# Side-chain chemistry of a nanobody against a phage MerR-type domain

The target, an HTH MerR-type domain-containing protein from unclassified Caudoviricetes, sets aromatic side chains beside charged ones across its helices and loops. A binder must cover the rings without stranding the charges away from water or a partner.

Target sequence: MLKDNINYLRIGEVAKRIDKTTQTIKSWYGWAEFTGDKEIQSGLPTIYRFDKRGTRYFKESDIPQLEKWYNKYISYGTMSNYLKAKKK

Starting nanobody: QVQLQESGGGLVQAGDSLRLSCAASGRTSRPAIMGWFRQAPGKEREFVAASHYGGLLADSVKGRFTISRNNAKNTVYLQMNSLKPEDTAVYYCVAVYEDPDSTSPGPFYLRYWGQGTQVTVSS

Structure prediction before any mutation:
């Protein structure tokens, strides 16, 4: 969806672009919510809504941020390892 | 609306075991993630365990604690073995629910906390 010269994608389109499932992307937001950790939560792109339906959109330009977030936690092996390392 | 009911805390001696339970109610959907945080006096709240990814444990409790879940009862369990005085804390149940209405404003998930249960380990 094009709005104010910015292209917005639904989660299905984002999943296709990064070769993941919609459930995988949702699980990243679920884990971020579970932790309540500000760094983990803020590393995920903002979700946009434009109407009363509240359909969730991502900026196309934010996809690299989403991939960076995912790749960051691969380097730690698990999110619990990241949380432990942060507390040091 | 969502209620998390913790139980199983108490006062025990070092080396003892306890089993914490947390039952989630107030919604027809099942929680996506259930788990435990703890807060010792004068310290920040810390992650202990989550039912996500087959069960995740903080390194400080690996080998001593296990997490399990009964989805039919929307209940998560924390089995705590070989308890140490440093395990003394208020243990909080946490549950994350998927937002059921994709047309509603808000995040994909909502997080809820229990009121906590005290675990005290004396030497």
């Amino acid at each position: 969806m094009l709005k104010d010269n910015i292209n917005y994608l639904r989660i299905g389109e984002v999943a296709k672009r990064i070769d993941k499932t919609t459930q995988t992307i949702k699980s990243w937001y679920g884990w971020a919510e579970f932790t309540g950790d500000k760094e983990i939560q803020s590393g995920l792109p903002t979700i946009y809504r434009f109407d009363k339906r509240g359909t969730r959109y991502f900026k196309e330009s934010d996809i690299p941020q989403l991939e960076k977030w995912y790749n960051k936690y691969i380097s730690y092996g698990t999110m619990s390892n990241y949380l432990k390392a942060k507390k040091k | 609306q969502v209620q998390l009911q913790e139980s199983g805390g108490g006062l025990v001696q070092a080396g003892d075991s306890l089993r914490l339970s947390c039952a989630a109610s107030g919604r027809t959907s099942r929680p996506a993630i259930m788990g435990w945080f703890r807060q010792a006096p004068g310290k920040e709240r810390e992650f202990v365990a989550a039912s996500h990814y087959g069960g995740l444990l903080a390194d400080s409790v690996k080998g001593r604690f296990t997490i399990s879940r009964n989805n039919a009862k929307n209940t998560v369990y924390l089995q705590m073995n070989s308890l140490k005085p440093e395990d003394t804390a208020v243990y909080y149940c946490v549950a994350v629910y998927e937002d059921p209405d994709s047309t509603s404003p808000g995040p994909f998930y909502l997080r809820y906390w229990g009121q906590g249960t005290q675990v005290t380990v004396s030497s």

All structures and binding effects here are computed rather than measured. Numbering is sequential along each chain and follows no antibody scheme. Every mutation is in the binder, and each mutant is made from and compared with the best design so far, called the template.

## Around target Glu33 and Phe34

Introducing Ser102→Lys and Arg111→Tyr greatly decreases predicted affinity. In the template, Arg111 lies against target Glu33 and Phe34 and hydrogen-bonds to the Phe34 backbone, whereas Ser102 only grazes the target. Losing the arginine is a plausible cause, but the mutant cannot be placed reliably.

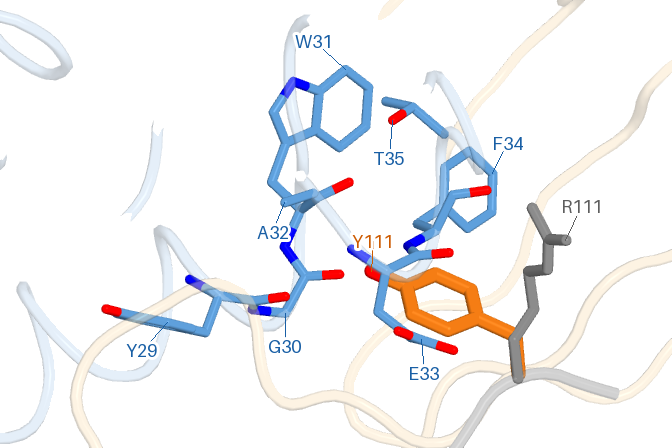
Arg111→Tyr near target Glu33, Phe34 and Thr35, with the mutant laid onto the template's pose, the old side chain gray, the new one orange and target residues blue. Only one of the repeated predictions is pictured each time, with dashes for its possible hydrogen bonds; only those that persist from model to model count as bonds in the text.

With Gly35→Ser and Asp59→Thr in place, predicted binding falls sharply. Gly35 sits at the edge of target Phe34, and Asp59 has no stable partner. A side chain at position 35 may crowd the ring, although no dependable complex emerges to confirm this.

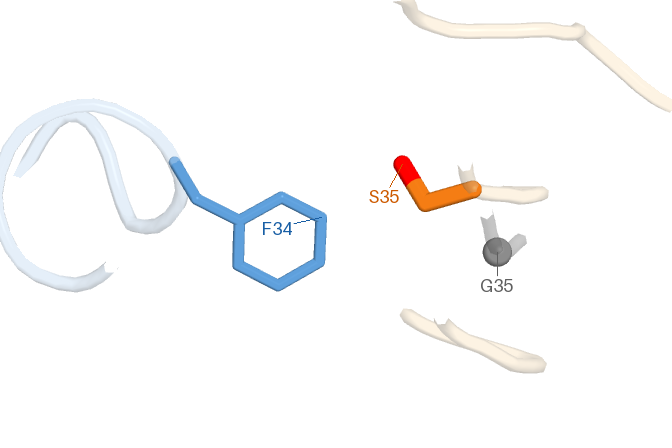
Gly35→Ser beside target Phe34.

Relative to the template, Val94→Ile and Tyr109→Phe leave the modelled interaction about as strong. Ile94 still meets target Phe34, and Phe109 covers target Lys26, Tyr29, Gly30 and Glu33 as tyrosine does, suggesting that the hydroxyl is dispensable here. Neither mutation is kept.

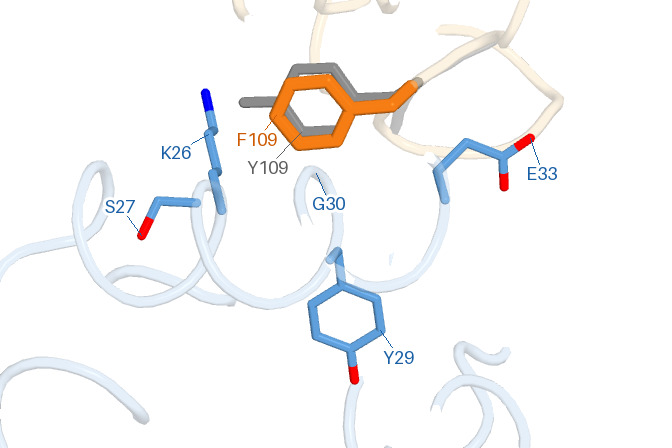
Tyr109→Phe with target Lys26, Tyr29, Gly30 and Glu33.

Introducing Val96→Lys and Phe108→Gln greatly lowers predicted affinity. Val96 originally touches target Glu33 and Phe34, while Phe108 rests among target Ile11, Tyr29, Ile47, Arg56 and Phe58. Both mutations replace nonpolar packing with groups that are probably costly to bury, but the mutant's binding geometry is unresolved.

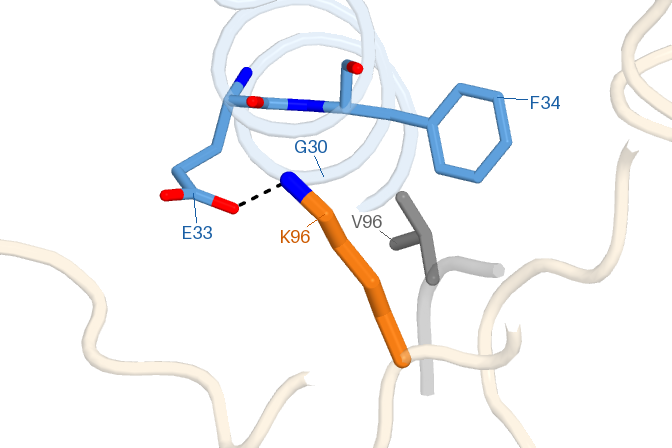
Val96→Lys with target Gly30, Glu33 and Phe34.

## CDR3 against target Lys26 and Tyr29

With Tyr53→Arg and Phe108→Met in place, predicted binding rises, and this mutant becomes the template. Met108 retains target Tyr29, Ile47 and Arg56, exchanging Ile11 and Phe58 for Lys26. Position 53 gives up a glancing contact with target Ser27, while binder Glu98 gains a salt bridge to target Arg56. Flexible methionine may fit this mixed surface better, though its contribution is not isolated.

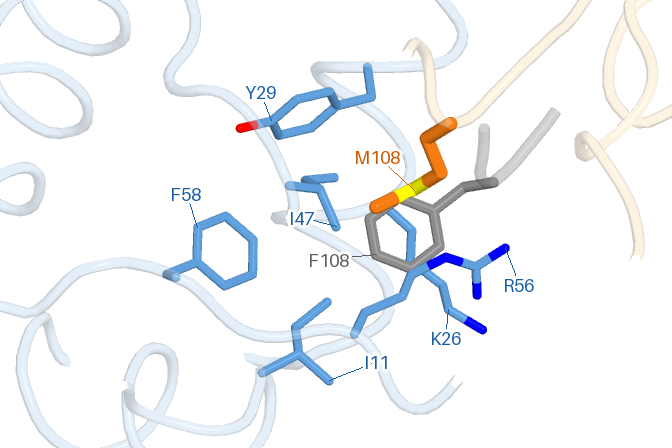
Phe108→Met among target Ile11, Lys26, Tyr29, Ile47, Arg56 and Phe58.

Relative to the new template, Thr103→Glu and Tyr109→Asp make the computed interaction much weaker. Position 103 touches target Lys52 either way. Tyr109, however, spans target Lys26, Tyr29, Gly30 and Glu33 and hydrogen-bonds to the Lys26 backbone, whereas aspartate scarcely reaches Glu33. Lost packing and repulsion between carboxylates probably both contribute.

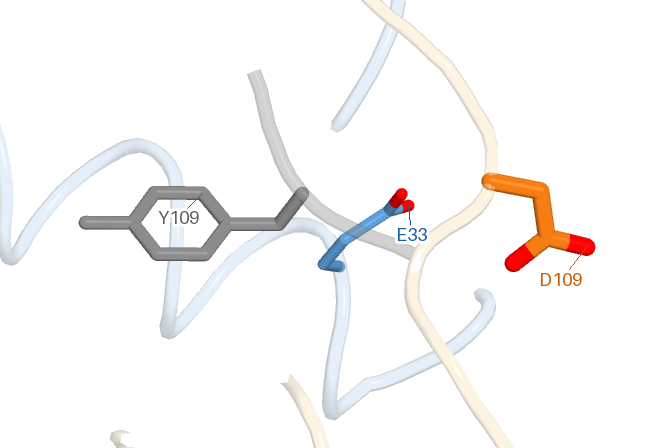
Tyr109→Asp near target Glu33, with the template laid onto the mutant's pose.

Introducing Gly106→Leu and Tyr109→Ser decreases predicted affinity. Gly106 only brushes target Ile47, while the Leu106 backbone hydrogen-bonds to target Arg49 and Arg56. Ser109 keeps only target Glu33 from the tyrosine's contacts, and the new bonds apparently cannot replace the ring.

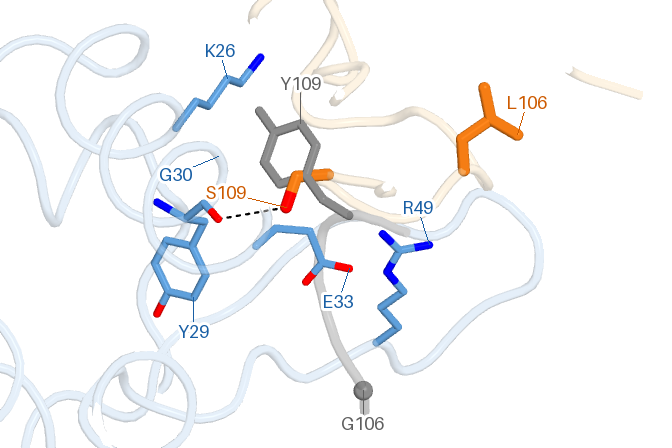
Tyr109→Ser and Gly106→Leu with target Lys26, Tyr29, Glu33 and Arg49.

## CDR2 and target Trp31

With His52→Tyr and Leu110→Lys in place, modelled binding rises, and both are carried forward. Tyr52 preserves the histidine's contact with target Trp31 and adds packing and hydrogen bonds to target Ser27, including its backbone. Binder Phe47 also gains contact with Trp31. Position 110 stays marginal to target Glu33, so tyrosine's longer reach is the likelier explanation.

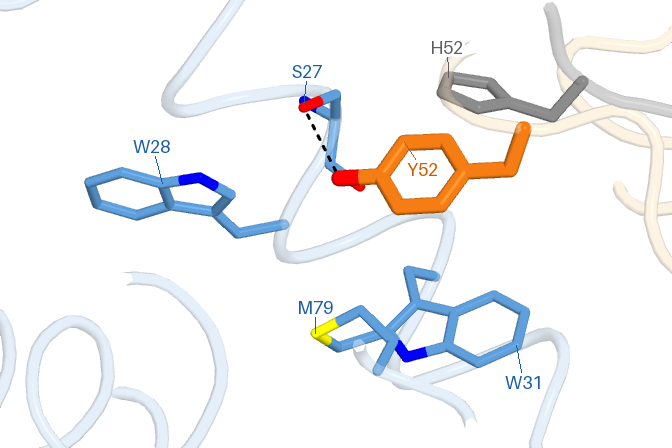
His52→Tyr with target Ser27, Trp28, Trp31 and Met79.

Relative to that template, Leu56→Tyr and Glu98→Asp make the predicted interaction stronger, and both are retained. Position 56 keeps target Trp31 but releases Met79, and the shorter Asp98 maintains the salt bridge to target Arg56. Binder Ser104 now settles against target Tyr48 and Arg49, bonding to the latter's backbone. This may outweigh the loss of the Phe47 contact with target Trp31 and of hydrogen bonds from Tyr52 to target Ser27 and Tyr109 to target Lys26.

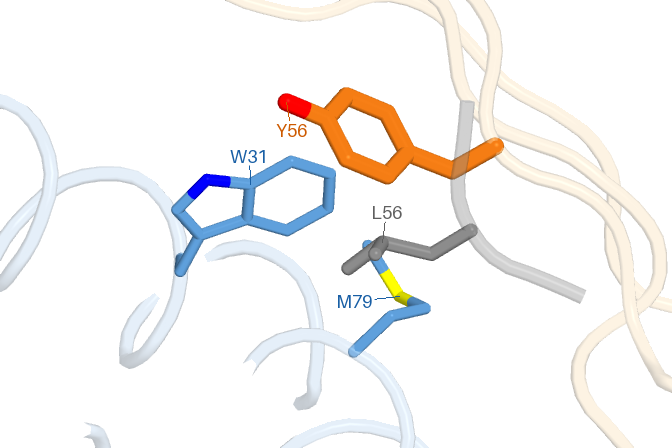
Leu56→Tyr with target Trp31 and Met79.

## The helical face and adjoining loop

Introducing Arg53→Ile and Arg111→Val greatly decreases expected affinity. In this template Arg53 hydrogen-bonds to target Gln23, and Arg111 grips target Glu33, Phe34 and Thr35 through packing and hydrogen bonds. Ile53 finds no lasting partner, Val111 hardly reaches Glu33, and binder Ser104 loses its loop contacts. The shorter, nonpolar side chains seem to lack the necessary reach and donors.

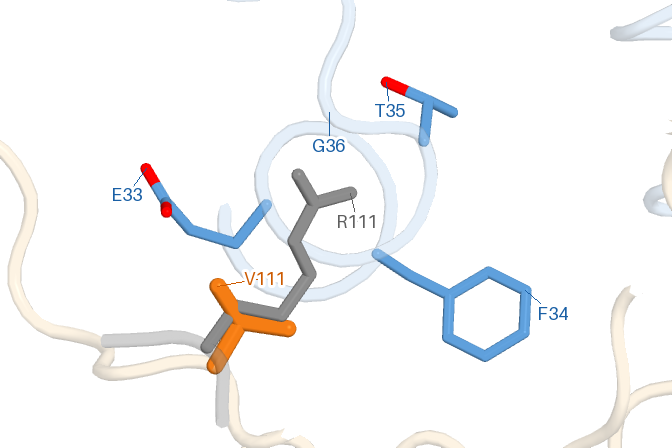
Arg111→Val with target Glu33, Phe34 and Thr35.

With Ile33→Val and Val94→Leu in place, predicted binding falls steeply. Both positions still touch target Phe34, but Val33 no longer reaches target Gly30 or Trp31. Binder Ser104 also disengages, despite hydrogen bonds gained elsewhere. Even conservative changes of shape appear able to disturb this hydrophobic cluster.

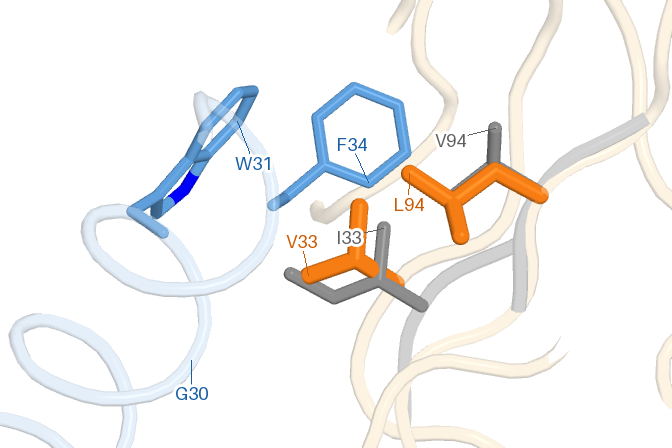
Ile33→Val and Val94→Leu with target Gly30, Trp31 and Phe34.

Relative to the template, Asp98→Phe and Ser102→Ala weaken the modelled interaction. Phe98 leans on target Arg56 but cannot pair with its charge. Ala102 bonds to target Arg49 through its backbone in place of the serine's bond, and binder Pro107 loses its own bond to Arg49. Packing seems a poor substitute for polar contacts with these arginines.

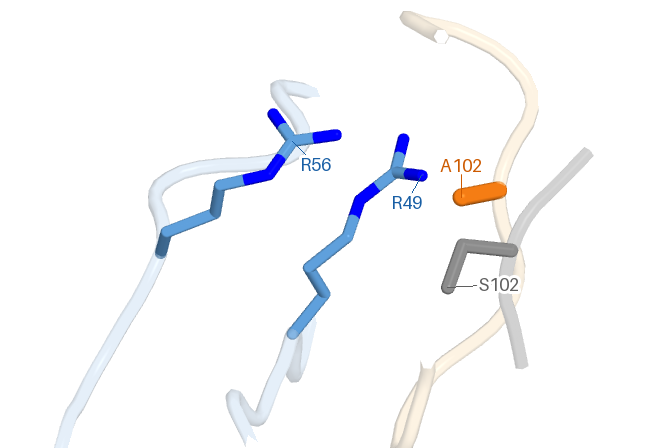
Ser102→Ala with target Arg49 and Arg56.

Introducing Tyr56→Phe and Tyr109→Arg greatly reduces predicted affinity. Phe56 keeps the contact with target Trp31. Arg109 retains target Tyr29 and Glu33 and bonds to the Tyr29 backbone, but leaves Lys26 and Gly30, and the loop contacts of binder Ser104 disappear. Removing the ring at position 109 is again the more probable cause.

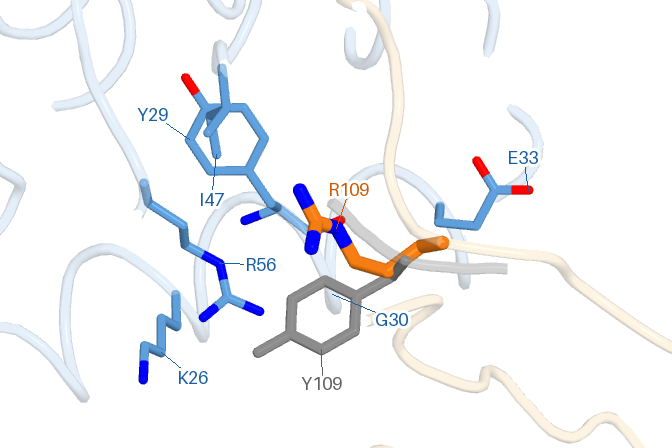
Tyr109→Arg with target Lys26, Tyr29, Gly30 and Glu33.

## CDR3 along target Ile47 to Arg49

With Pro105→Thr and Met108→Leu in place, computed binding falls. Position 105 stays on target Tyr48. Leu108 keeps target Ile47 and Arg56 but trades Lys26 and Tyr29 for Arg49, while binder Ser104 and Gly106 lose hydrogen bonds to the target backbone. Either leucine's branching or the loss of proline's rigidity could shift the loop.

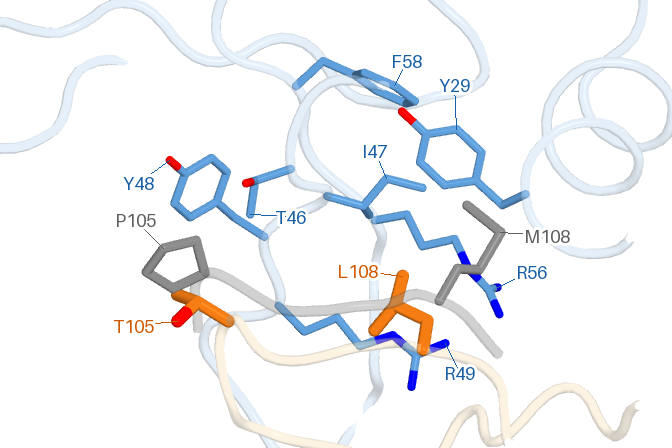
Met108→Leu and Pro105→Thr with target Tyr29, Ile47, Tyr48, Arg49 and Arg56.

Relative to the template, Asp98→Ser and Ser104→Ala make the predicted interaction weaker. Ser98 forfeits the salt bridge to target Arg56. Ala104, lacking a hydroxyl, loses the bond to the target Arg49 backbone along with the packing against Tyr48. Either loss could matter, as could the new proximity of like charges on binder Lys62 and target Lys84.

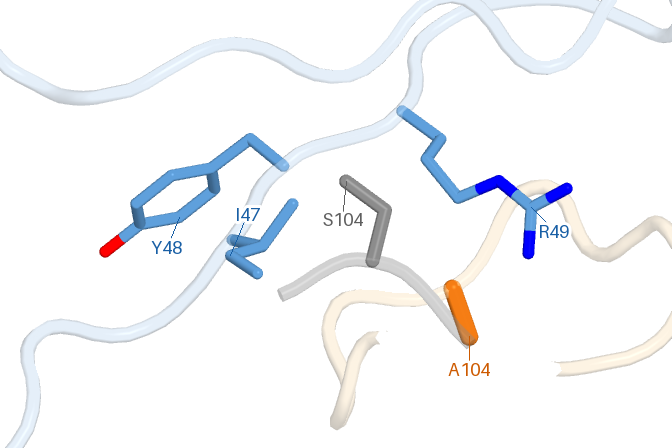
Ser104→Ala with target Ile47, Tyr48 and Arg49.

Introducing Gly35→Val and Pro107→Glu greatly decreases predicted affinity. In the template, Gly35 borders target Phe34 and the Pro107 backbone bonds to target Arg49. Valine may crowd the ring and glutamate may loosen the loop, but without a credible pose both remain conjecture.

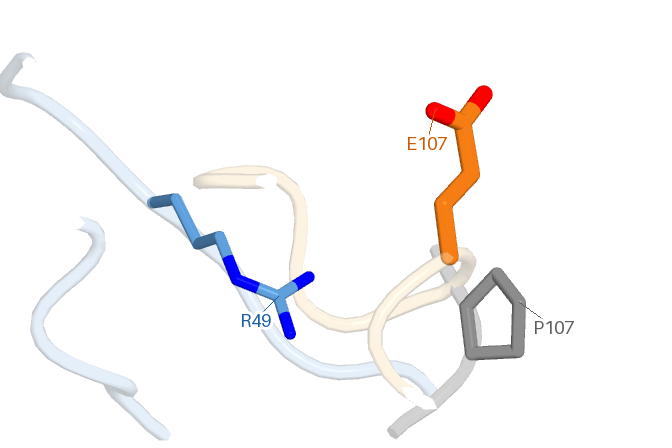
Pro107→Glu near target Arg49, with the mutant laid onto the template's pose.

## The whole interface

The best design carries His52→Tyr, Tyr53→Arg, Leu56→Tyr, Glu98→Asp, Phe108→Met and Leu110→Lys. It is predicted to bind far better than the starting nanobody, with moderate confidence in its modelled interface.

Final sequence: QVQLQESGGGLVQAGDSLRLSCAASGRTSRPAIMGWFRQAPGKEREFVAASYRGGYLADSVKGRFTISRNNAKNTVYLQMNSLKPEDTAVYYCVAVYDDPDSTSPGPMYKRYWGQGTQVTVSS

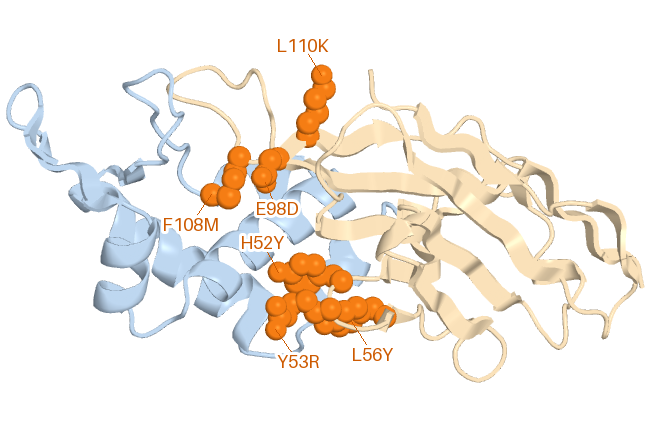
The final complex, with the target pale blue, the binder pale orange and side chains that differ from the start as orange spheres.

Because the mutations come in pairs, preferences at single positions are inferred. The predictions favor a close hydrophobic fit around target Trp31 and Phe34, supplied by binder Ile33, Phe37, Phe47, Ala50, Val94 and Val96, with tyrosines at 52 and 56 and glycine at 35. In CDR3, they favor methionine at 108 and an aromatic ring at 109 against target Lys26 and Tyr29, and arginine at 111 for the helix end. They also favor aspartate at 98 facing target Arg56, and binder Ser104 through Pro107 intact for packing and hydrogen bonding along the target loop. They argue against added bulk at 35, shortening at 33, polar replacements at 96, 108 or 109, and removing the charge at 98 or 111.